Client: My target is an ATP-binding protein from Streptosporangiales, possibly a single domain of it: MGRQVLRASFARGRITLLRRVVAEHAAHEGLSGRRLEDFVLAVNEITTNAVIHGGGYGRLRLWSHDGRLWCEVTDEGPGLSPGWMSDMRPPAGLEFRGRGLWLTRMLCADIMIVSGPGGTTVTFAAVDR

The starting minibinder is: SPHGRYSPEEIERLAFEAAKAFLLESLQRLDAATISGDDDDAAIERIRQETRRVFLEVARELQ

Computed backbone of the complex, before any changes:
Amino acid sequence: MGRQVLRASFARGRITLLRRVVAEHAAHEGLSGRRLEDFVLAVNEITTNAVIHGGGYGRLRLWSHDGRLWCEVTDEGPGLSPGWMSDMRPPAGLEFRGRGLWLTRMLCADIMIVSGPGGTTVTFAAVDR
Amino acid sequence: SPHGRYSPEEIERLAFEAAKAFLLESLQRLDAATISGDDDDAAIERIRQETRRVFLEVARELQ
């Protein structure tokens, strides 16, 4: 599989702390500059979705596999609303209230989303080694 | 159909970079102000909405 780097639970009010902890571990794994910034911003978008739209609680894992840093965020909320794939497209108007997935697509690689009534799992990798 | 200086791909990339810079800077300011450790989740969500506005404004301006 891969080497575990971080496993954490998080909840409402803890996104900034989680973002700092992830940034520290990602930097230790060799991410810097733009790669580090983009990865941390992707984590911010995905973990905020879990808090705001996924029931207020989630779990995060980081692991290293094949020289790439991977992240998984899991919540046990109601799942993404139908049509969520349109959230992967850039915004077309201010009335859209999507889950910020459009930014995540631009910030990271190999994004995979599994969502249903029992929750959502988002997995992605940092861009470039 | 756009007839400006930039291709649709260039417009998207430039608008994305502006939105990313805004988001990064806004979160850095929020982090500096968050001394007690508890987030203002509403502030984070407002920043995310403003990020979308920045993208749209830049994309429109480059067309």

How does it sit?

Consultant: All structures and outcomes here are computed rather than measured. The binder's first helix lies against target Leu41, Leu103 and Leu107, its connecting loop meets target Gly13 through Thr16, and its second helix reaches the target loop from Pro90 to Phe96.

Client: Binder Asp39 touches target Gly13 through Thr16, hydrogen bonding to Gly13, Ile15 and Thr16. How does Asp39Tyr stack up against the start?

Consultant: Far behind it in predicted binding, so the start remains the working design. No reliable placement emerges. A large ring probably cannot reproduce a short carboxylate's bonds to the target backbone.

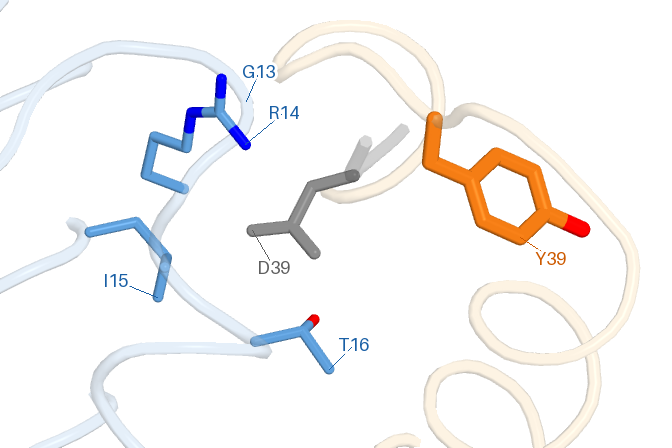
Asp39Tyr beside target Gly13 through Thr16, with the old side chain gray, the new one orange and target residues blue. Each close-up shows one of several predicted models, with close polar atoms joined by dashes; some don't hold up in repeat predictions, and the text doesn't count them.

Client: Binder Leu56, on the second helix, rests against target Pro91 through Leu94. Is Leu56Glu harmful or helpful?

Consultant: Neither; it is predicted to be roughly neutral, and leucine stays. Glutamate lies against target Leu94 and Phe96, suggesting a site exposed enough to tolerate charge.

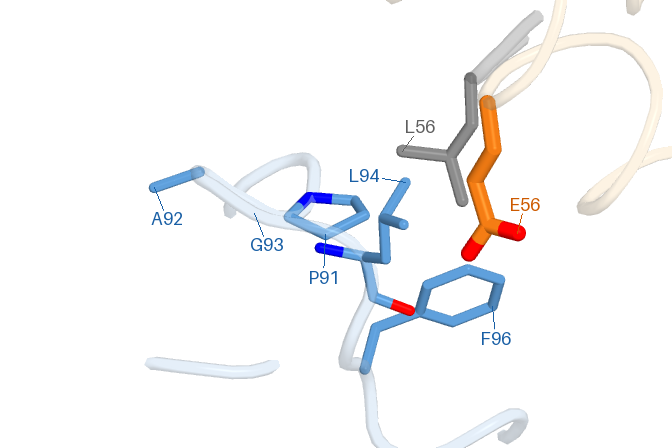
Leu56Glu with target Pro91 through Leu94 and Phe96.

Client: Suppose someone swaps in Asp40Ser, at a binder loop position with no lasting target contact. Is that an upgrade?

Consultant: Yes, a predicted upgrade, and this becomes the working design. Serine hydrogen bonds to target Thr16. Elsewhere, binder Glu12 gains a salt bridge to target Arg105, while binder Asp38 loses one to target Arg14. The new bond may help, as may thinning out the loop's crowded negative charges.

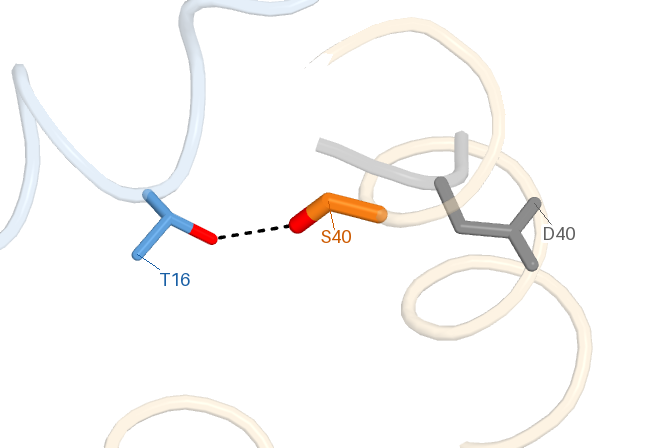
Asp40Ser with target Thr16.

Client: Binder Arg48, on the second helix, forms a salt bridge with target Glu45, touches Thr48, and hydrogen bonds to Asn49 and the Arg99 backbone. Does Arg48Glu weaken binding?

Consultant: Yes, greatly, in the prediction, so arginine stays. The design has no dependable bound arrangement. Glutamate cannot donate those hydrogen bonds and probably repels target Glu45.

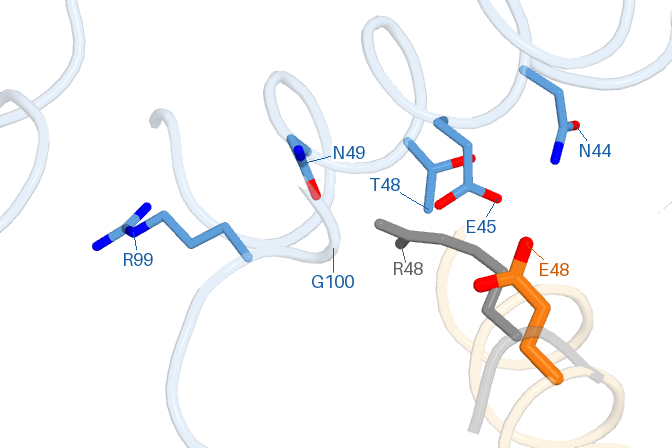
Arg48Glu laid onto the earlier pose, with target Glu45, Thr48, Asn49 and Arg99.

Client: Binder Ala19, on the first helix, just grazes target Trp102. How does Ala19His compare with the working design?

Consultant: It is predicted to fall far behind and is dropped. Histidine presses on target Leu103, the binder shifts, and its Ser40 loses the bond to target Thr16. The ring probably needs more room than this spot offers.

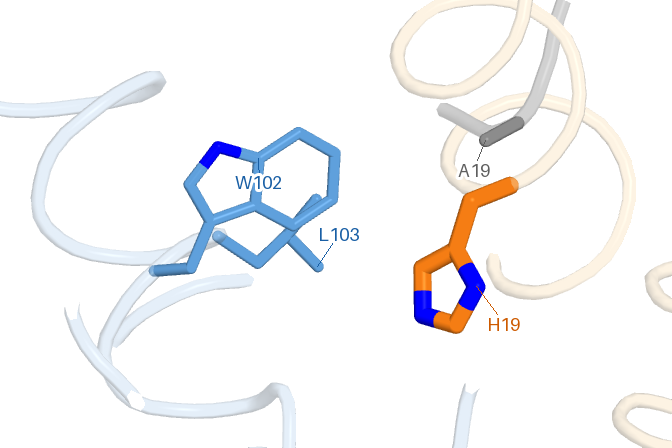
Ala19His with target Trp102 and Leu103.

Client: Next door, binder Lys20 pairs with target Asp38, touches Leu41 and Leu107, and sits near the like-charged Arg34. Is Lys20Arg harmful or helpful?

Consultant: Helpful, by prediction, and it joins Asp40Ser in the working design. Arginine gives up the leucine contacts but bridges both target Glu37 and Asp38, and lies against Arg34. Its broad charged tip plausibly serves both acids, outweighing the nearby positive charge.

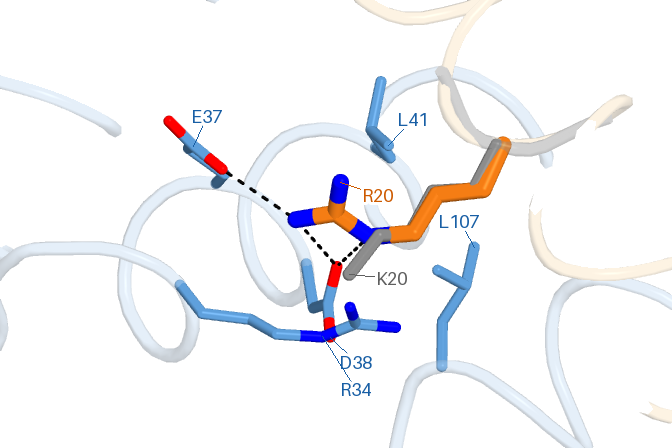
Lys20Arg with target Arg34, Glu37, Asp38, Leu41 and Leu107.

Client: Binder Asp39 now hydrogen bonds to target Gly13 and Thr16. Would Asp39Thr be an upgrade?

Consultant: No, a large predicted downgrade, so aspartate stays. Threonine holds no steady contact with the target. Since it is small, bulk alone seems unlikely to explain this position's sensitivity.

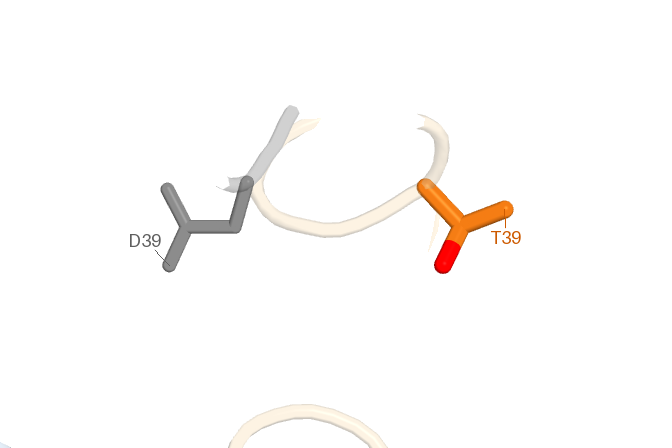
Asp39Thr, with the old binder laid onto the new pose.

Client: Binder Glu12, on the first helix, touches target Pro90. Does Glu12Ala weaken binding?

Consultant: No, predicted binding looks unaffected, and the working design stands. Alanine makes no lasting contact, which suggests that touching Pro90 from here adds little.

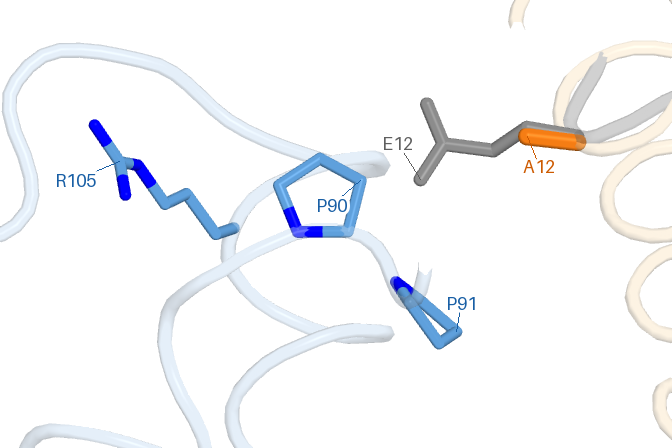
Glu12Ala with target Pro90, Pro91 and Arg105.

Client: How does Asp39Phe stack up, replacing the binder aspartate that holds target Gly13 and Thr16?

Consultant: Far behind the working design in the prediction, so it is set aside. Phenylalanine finds no stable partner. Taken with tyrosine and threonine, this points to a need for the compact carboxylate at the start of the target's helix.

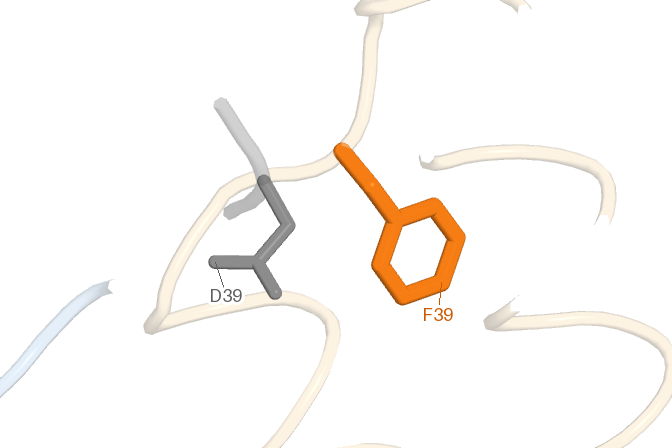
Asp39Phe, with the old binder laid onto the new pose.

Client: Is Leu56Val harmful or helpful, shortening the binder side chain that spans target Pro91 through Leu94?

Consultant: Roughly neutral as modelled, and leucine is retained. Valine touches only target Pro91 and Gly93, so full coverage of that loop appears unnecessary.

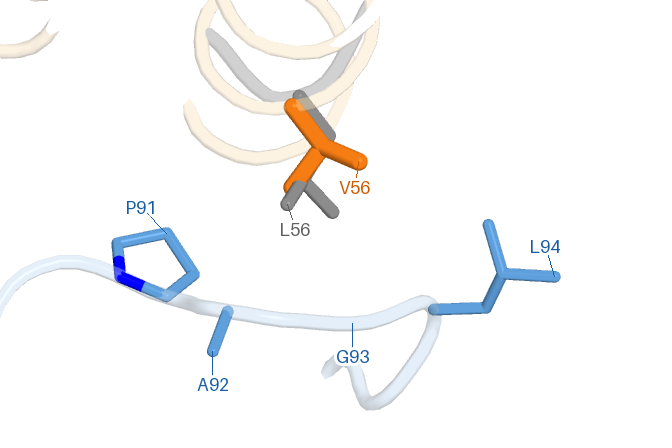
Leu56Val with target Pro91 through Leu94.

Client: Binder Asp41, early in the second helix, hydrogen bonds to the backbone of target Gly13. Suppose Asp41Gln goes in. An upgrade?

Consultant: No, a large computed downgrade, and it is not kept. Glutamine has no steady contact, the binder moves, and its Arg48 no longer nestles against target Glu45 and Thr48. That wider disturbance may be the cost, though the contacts do not reveal its cause.

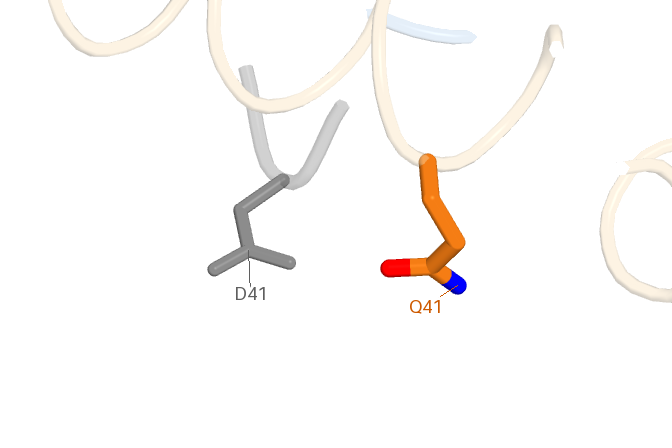
Asp41Gln, with the old binder laid onto the new pose.

Client: Binder Leu23, on the first helix, leans on target Leu41. Does Leu23Tyr weaken binding?

Consultant: No, expected binding is about the same, so leucine stays. Tyrosine keeps target Leu41, reaches Leu103 and Glu45, and hydrogen bonds to Asn44 and Glu45. The cost of stripping water from these polar groups may cancel the gain.

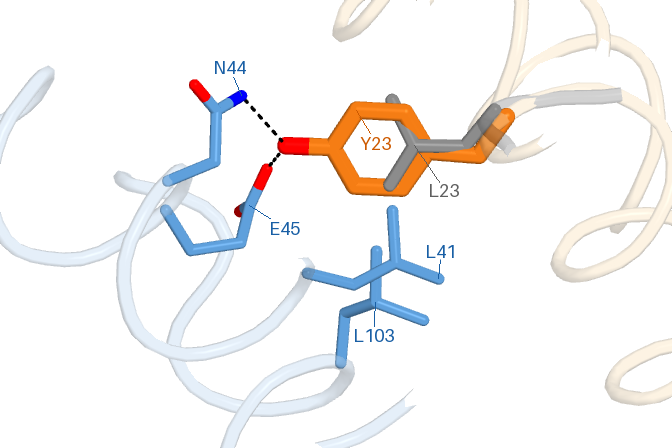
Leu23Tyr with target Leu41, Asn44, Glu45 and Leu103.

Client: Further along that helix, binder Asp31 forms a salt bridge with target Arg19 and hydrogen bonds to Thr16 and, through its own backbone, Arg20. Where does Asp31Met stand against the working design?

Consultant: Far behind it, according to the prediction, so aspartate remains. No trustworthy placement emerges. Methionine offers neither charge nor a good hydrogen bond acceptor, which this basic patch probably needs.

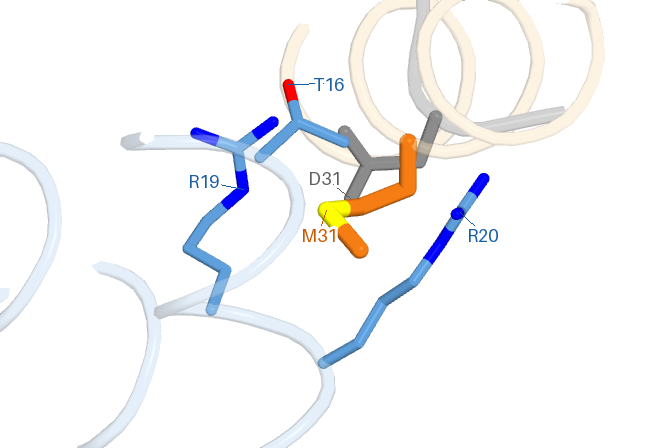
Asp31Met laid onto the earlier pose, with target Thr16, Arg19 and Arg20.

Client: Is Asp41Val harmful or helpful, given that binder aspartate's bond to target Gly13?

Consultant: Neither, as computed, and the working design is unchanged. Valine trades the bond for packing against target Arg12, Val51 and Ile52. That largely nonpolar contact may compensate, whereas glutamine gains nothing locally.

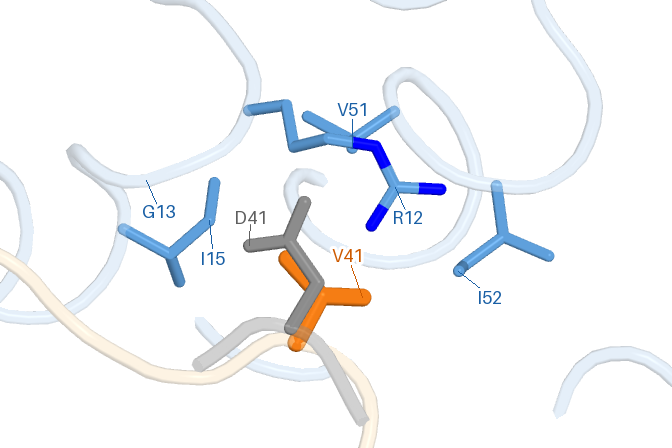
Asp41Val with target Arg12, Gly13, Ile15, Val51 and Ile52.

Client: Suppose Leu56Thr goes where the binder meets target Pro91 through Leu94. Is that an upgrade?

Consultant: No, more of a wash in the prediction, so it is not carried forward. Threonine touches target Pro91 and Gly93 and hydrogen bonds to the Gly93 backbone. As with glutamate and valine, the site seems forgiving.

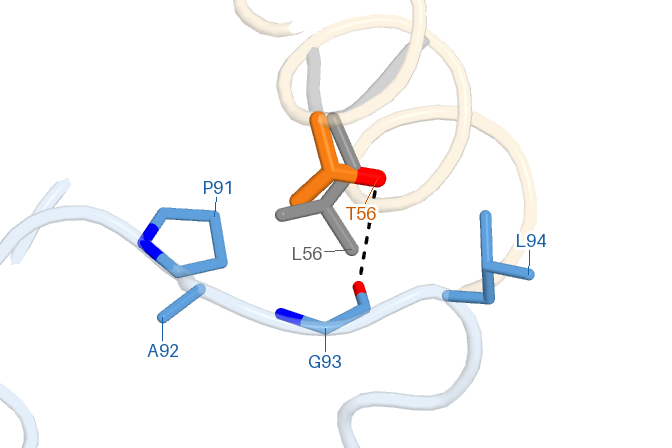
Leu56Thr with target Pro91 through Leu94.

Client: Binder Gly37, in the loop, lightly brushes target Gly13, Arg14 and Leu17. Does Gly37Asn weaken binding?

Consultant: No, modelled binding looks unaffected, and glycine stays. Asparagine only skims target Gly13, so the position is probably peripheral.

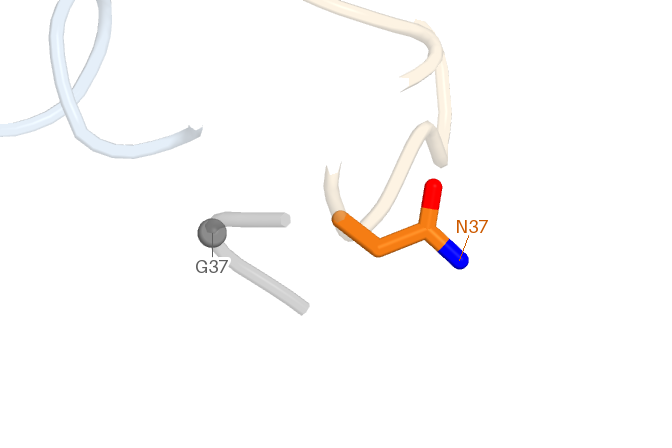
Gly37Asn, with the old binder laid onto the new pose.

Client: Which design comes out best overall?

Consultant: Asp40Ser/Lys20Arg, with a confidently modelled interface and predicted binding far better than the start: SPHGRYSPEEIERLAFEAARAFLLESLQRLDAATISGDDSDAAIERIRQETRRVFLEVARELQ

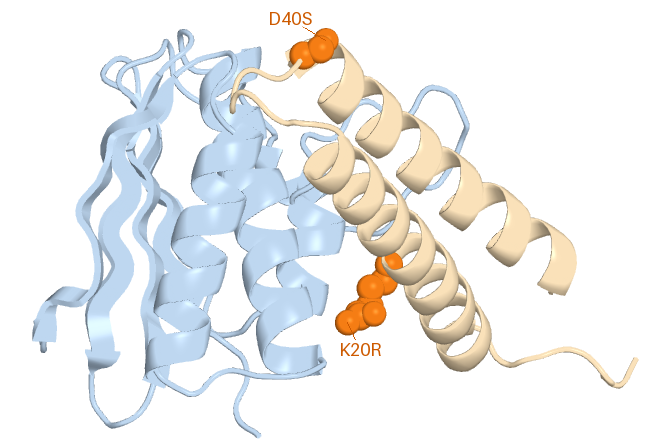
The whole final complex, with the target pale blue, the binder pale orange and the Asp40Ser/Lys20Arg side chains as orange spheres.

Client: So what does this target want from a binder?

Consultant: The predictions favor well-matched polar anchors: binder Asp39 at target Gly13 and Thr16, binder Asp31 at target Arg19, binder Arg48 at target Glu45, and binder Arg20 across target Glu37 and Asp38. They also prefer serine to aspartate at binder position 40, although its bond to target Thr16 does not persist in the final model.

Binder Phe16, Leu24, Ile44 and Phe55 supply nonpolar packing, but no mutation tests their importance. Binder positions 12, 23, 37 and 56 tolerate the substitutions tried without clear gain, and position 41 accepts aspartate or valine. The predictions argue against replacing binder Asp39, putting methionine at 31 or glutamine at 41, reversing the charge at 48, or crowding position 19 with a ring.